Q: The target is the SH2 domain of human tyrosine-protein kinase CSK: WFHGKITREQAERLLYPPETGLFLVRESTNYPGDYTLCVSCDGKVEHYRIMYHASKLSIDEEVYFENLMQLVEHYTSDADGLCTRLIKPK

The starting design is a 93-residue minibinder: NNNNSGEFKLSEKEAEKVAQEILDGFEEVKKKYGKGIAEINRQIVIDIVQKYLPGLRDEKVFKQIYVQADSTSMFPEEERKEALVDRLRSLFQ

How does it sit on the target?

A: Mostly through its third helix. Binder K63 forms salt bridges with target D60, E62 and D80, binder V67 and S71 rest against target Y48, and binder M74 lies across target Y31, H47, Y48 and R49. In the next loop, F75 meets target R8 and H47, and the fourth helix adds salt bridges to target R8, D42, K44 and E46. All structures and binding effects here come from computation rather than measurement.

Q: Binder F75 lies against target R8 and H47. Would ordering F to Q at position 75 give me a better binder?

A: No, a worse one is predicted. Glutamine keeps the contact with target R8 but loses H47, which suggests that a broad aromatic face is needed to cover both.

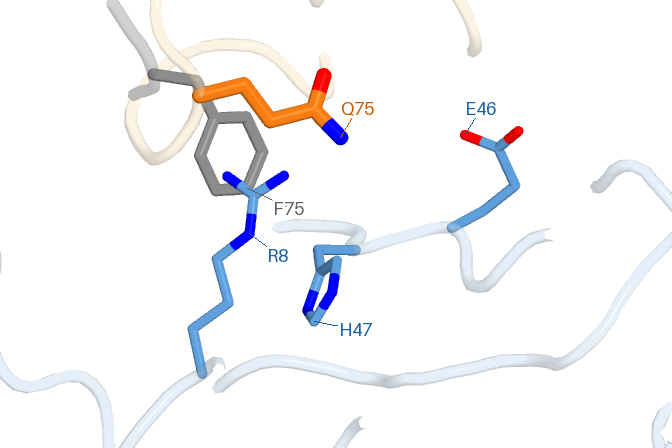
F to Q at position 75, with the old side chain in gray, the new one in orange, and target R8, E46 and H47 in blue. Each close-up shows one of several predicted models, with close polar atoms joined by dashes; only those that persist from model to model count as bonds in the text.

Q: Binder R42 hydrogen-bonds to the backbone of target D60. Should I expect R to H at position 42 to boost binding?

A: No, expect no change. Histidine touches and hydrogen-bonds to target E62 instead, while binder K63 loses its salt bridge to that residue. The gains and losses may cancel, and R42 stays.

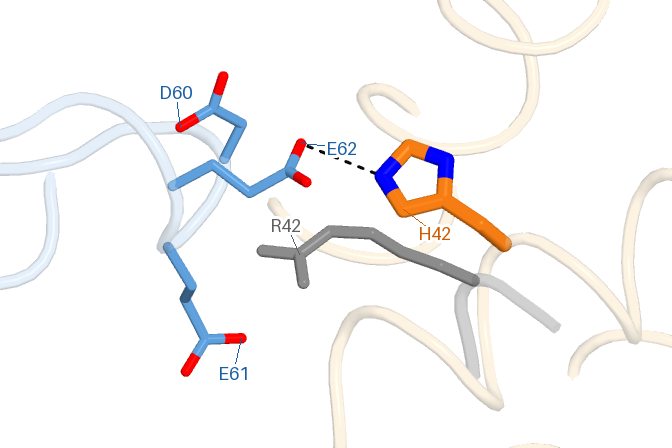
R to H at position 42, near target D60, E61 and E62.

Q: Binder V67 nestles against target Y48 and G81. How does V to F at position 67 stack up against the starting design?

A: Far behind it in predicted binding. The variant cannot be placed on the target with confidence, so there are no new contacts to describe. The ring is probably too bulky for this spot.

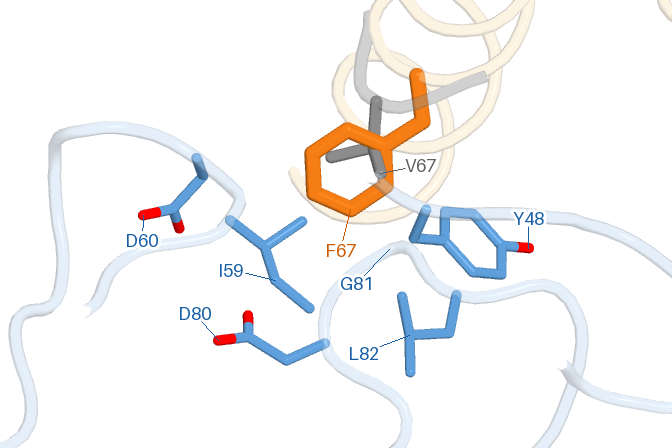
V to F at position 67, with target residues including Y48, I59 and G81.

Q: Binder M74 touches target Y31, H47, Y48 and R49, and its backbone hydrogen-bonds to target N30. Is M to D at position 74 likely to strengthen binding?

A: Yes, that is the prediction, and this variant becomes the working design. Aspartate gives up the strand contacts, sits against target loop residues N30 and Y31, and hydrogen-bonds to N30. Binder R42 trades its backbone bond for a salt bridge with target E62, and binder Q64 reaches target L82 and C83. Together these may outweigh the lost packing.

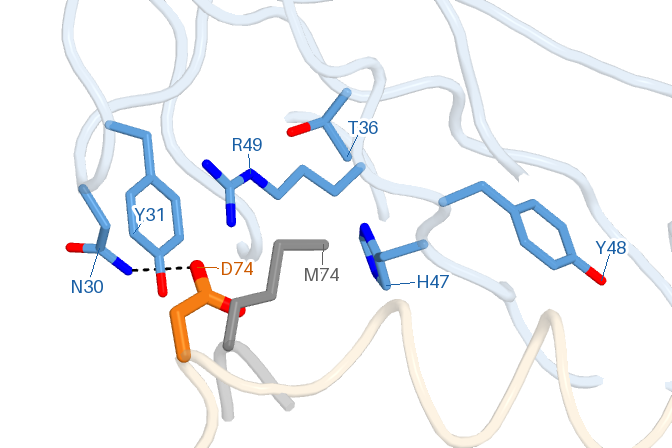
M to D at position 74, with target N30, Y31, H47, Y48 and R49.

Q: Given that bond from binder D74 to target N30, would ordering D to H at position 74 give me a better binder than I have now?

A: No, it is modelled as worse. Histidine still touches target N30 and Y31 but makes no hydrogen bond there. Leaning on this loop without that bond appears to be worth less.

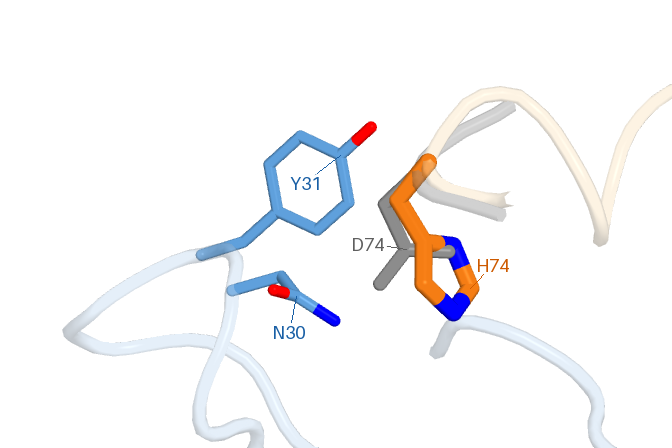
D to H at position 74, beside target N30 and Y31.

Q: Binder S71 rests against target Y48. Should I expect a boost from S to M at position 71?

A: No, expect a steep decline. Methionine reaches target M51 and I59, and its backbone pairs with that of target R49, but it leaves Y48. Binder Q64 also loses target L82 and C83. A long side chain here may shift how the helix sits.

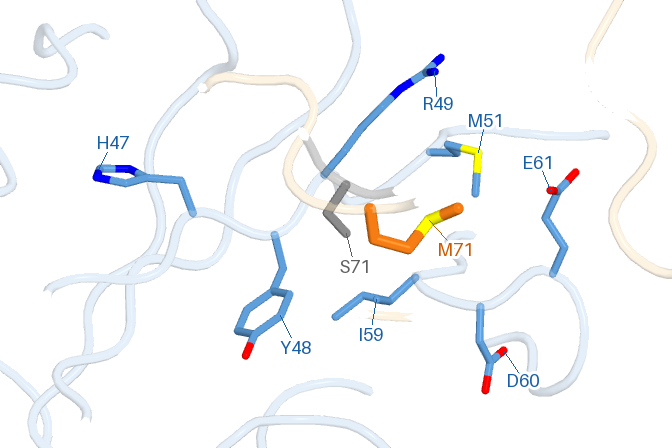
S to M at position 71, with target residues including Y48, R49, M51 and I59.

Q: Binder K63 pairs with target D60, E62 and D80. How does K to H at position 63 compare with the working design?

A: Its computed binding falls far behind. Histidine hydrogen-bonds to target D60 and the backbone of D80, but the salt bridges are gone. Being shorter and mostly uncharged, it is probably a poor substitute for lysine in this acidic patch.

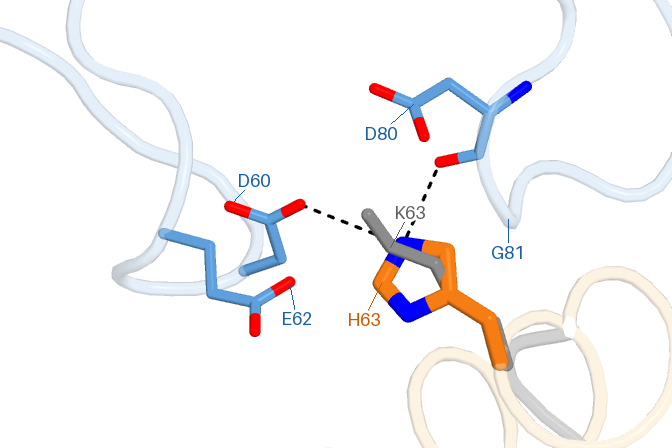
K to H at position 63, among target D60, E62, D80 and G81.

Q: Binder S90 hydrogen-bonds to target D42. Is S to K at position 90 likely to strengthen binding?

A: No, it is predicted to weaken it. Lysine makes a salt bridge with target D42 but also comes close to the positive charge of target K44. Repulsion may offset the new pair, and binder R42 loses its salt bridge with target E62 as well.

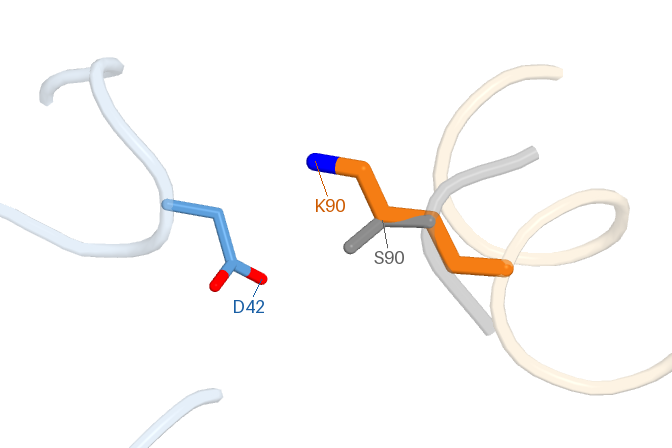
S to K at position 90, next to target D42.

Q: Back to binder F75, on target R8 and H47. Would ordering F to W at position 75 get me a better binder?

A: No, an equivalent one is predicted, so F75 stays. Tryptophan covers the same target residues. Taken with the glutamine result, this suggests that an aromatic ring matters but a bigger one adds nothing.

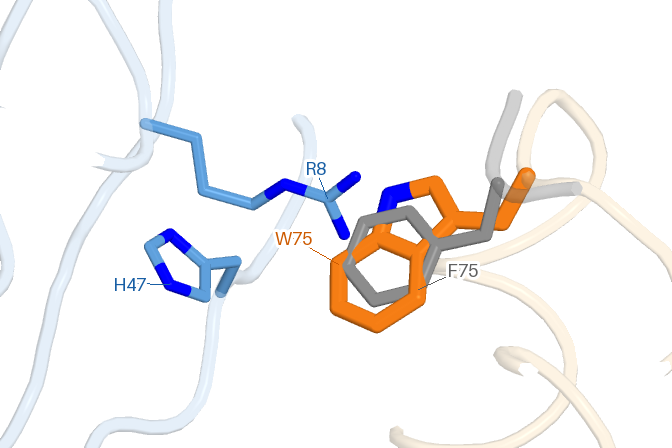
F to W at position 75, beside target R8 and H47.

Q: In the working design, binder Q68 only grazes target E46 and Y48. Should I expect Q to L at position 68 to boost binding?

A: No, expect a large drop. Leucine does settle against both residues, but binder K63 loses its packing with target D60, and binder Q64 loses target L82 and C83. The closer local fit may come at the expense of neighbouring contacts.

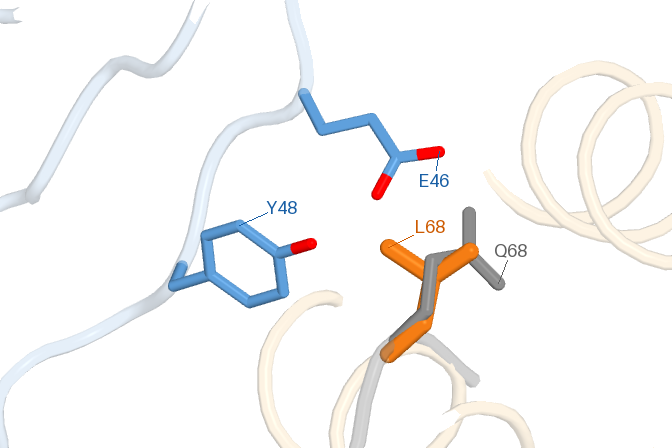
Q to L at position 68, facing target E46 and Y48.

Q: Binder V29, in the first helix, has no lasting contact with the target. How does V to A at position 29 stack up?

A: Behind the working design, as modelled. Alanine makes no lasting contact either, and binder R87 stops nestling against target E46. The contacts do not really explain the result, though a smaller side chain might loosen the binder's own fold.

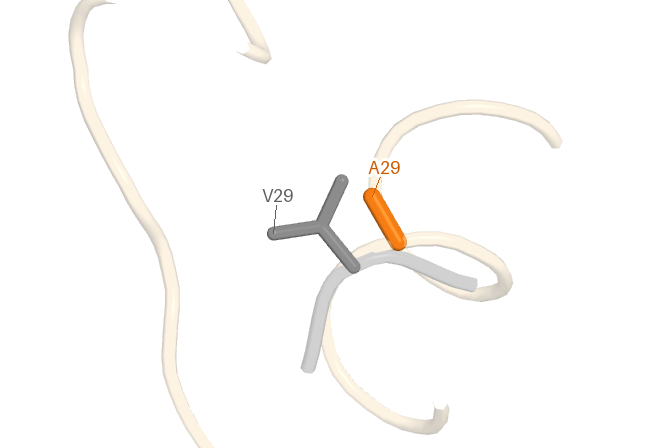
V to A at position 29, with no target residue near enough to be drawn.

Q: With binder Q68 still just brushing target E46 and Y48, is Q to M at position 68 likely to strengthen binding?

A: No, predicted binding is much weaker. Methionine lies against target E46, while binder Q64 again loses target L82 and C83, and binder R42 loses its salt bridge with target E62. As with leucine, the cost may lie in disturbing the surrounding interface.

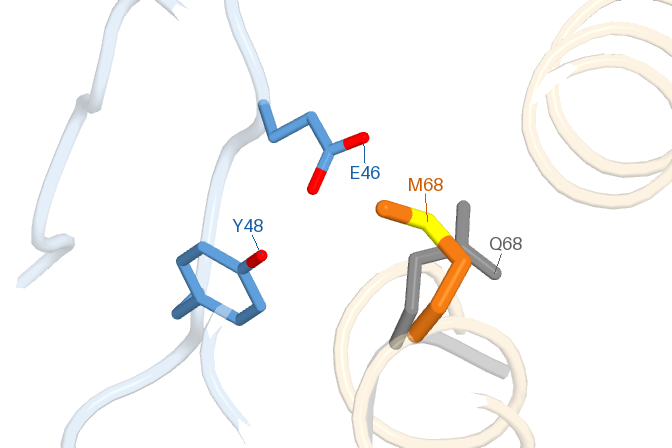
Q to M at position 68, near target E46 and Y48.

Q: Binder D74 touches target N30 and Y31 and hydrogen-bonds to N30. Would ordering D to L at position 74 give me a better binder?

A: Yes, a better one is predicted, and the swap enters the working design. Leucine lets go of target N30 and spans Y31, H47, Y48 and R49, while binder S71 gains a hydrogen bond to the backbone of target R49. Methionine covered the same patch, but the less flexible leucine may fit it at lower cost. The position seems to allow either a polar bond to the loop or compact hydrophobic packing.

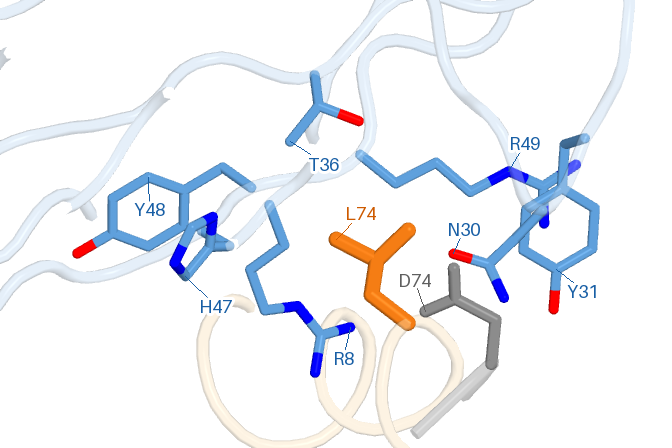
D to L at position 74, with target residues including N30, Y31, H47, Y48 and R49.

Q: Binder V67 still touches target Y48 and G81. Should I expect a boost from V to I at position 67?

A: No, expect about the same binding, so V67 stays. Isoleucine keeps those contacts and adds target I59 and D60. There seems to be room for slightly more bulk, though not for a phenylalanine ring.

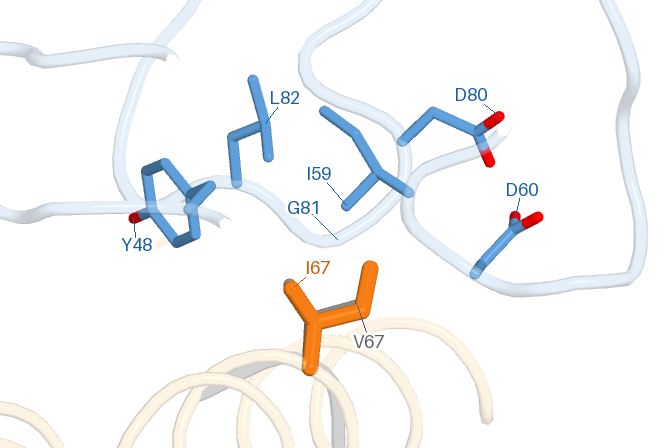
V to I at position 67, with target Y48, I59, D60 and G81.

Q: Binder A83, in the fourth helix, makes no consistent target contact. How does A to R at position 83 stack up against the working design?

A: Ahead of it in predicted binding, so the swap is carried forward. The only new feature is that arginine sits near target R8 and K44, both also positive. That would ordinarily be unfavorable, so the contacts leave this gain unexplained.

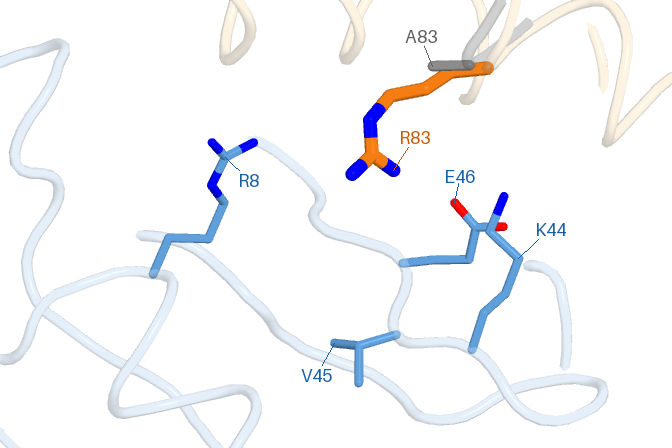
A to R at position 83, near target R8, K44, V45 and E46.

Q: Binder Q68 now hydrogen-bonds to target E46. Is Q to I at position 68 likely to strengthen binding?

A: No, it is computed to be neutral, and Q68 stays. Isoleucine replaces the bond with packing against target E46 and Y48, and binder R83 bonds to the backbone of target V45, but binder Y66, V67 and S71 each lose some packing. Leucine and methionine fared much worse in an earlier working design, so either shape or background could account for the difference.

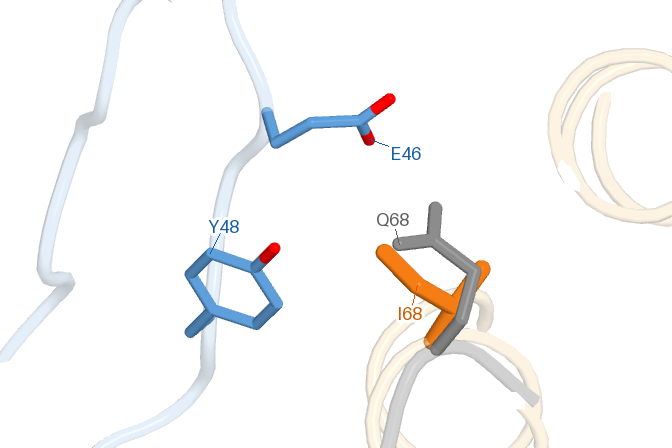
Q to I at position 68, beside target E46 and Y48.

Q: Which design comes out best overall?

A: The one that differs from the start by M to L at position 74, reached by way of aspartate, and A to R at position 83. It is predicted to bind far better than the start, with a confidently modelled interface.

Its sequence is: NNNNSGEFKLSEKEAEKVAQEILDGFEEVKKKYGKGIAEINRQIVIDIVQKYLPGLRDEKVFKQIYVQADSTSLFPEEERKERLVDRLRSLFQ

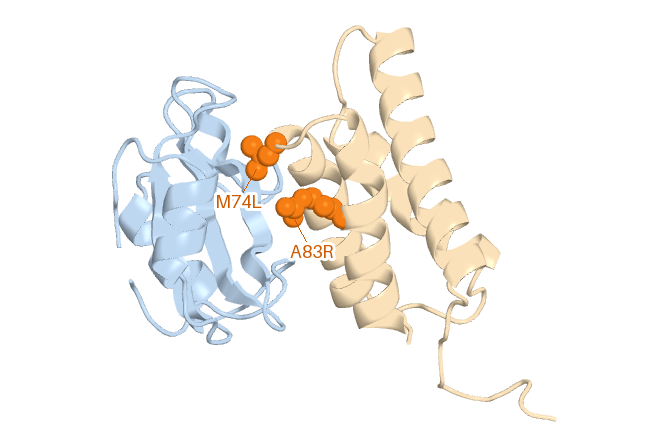
The whole final complex, with the target in pale blue, the binder in pale orange, and the side chains that differ from the start as orange spheres.

Q: So what does this target want from a binder?

A: The predictions favor a helix laid across target Y48, with lysine at binder position 63 to meet target D60, E62 and D80. Along that helix they favor valine or isoleucine at 67, a small serine at 71, and leucine at 74 to cover target Y31, H47, Y48 and R49. Glutamine suits binder position 68, opposite target E46, and isoleucine matches it in the final background. Binder position 75 does best with an aromatic ring against target R8 and H47. The best design also keeps the fourth helix's salt bridges and has arginine at 83, favored for unclear reasons.

The predictions argue most strongly against histidine at binder position 63, phenylalanine at 67, methionine at 71, and leucine or methionine at 68. They also disfavor histidine at 74, glutamine at 75, lysine at 90 and, away from the interface, alanine at 29. Extra contacts at one position are a poor guide unless the rest of the interface holds too.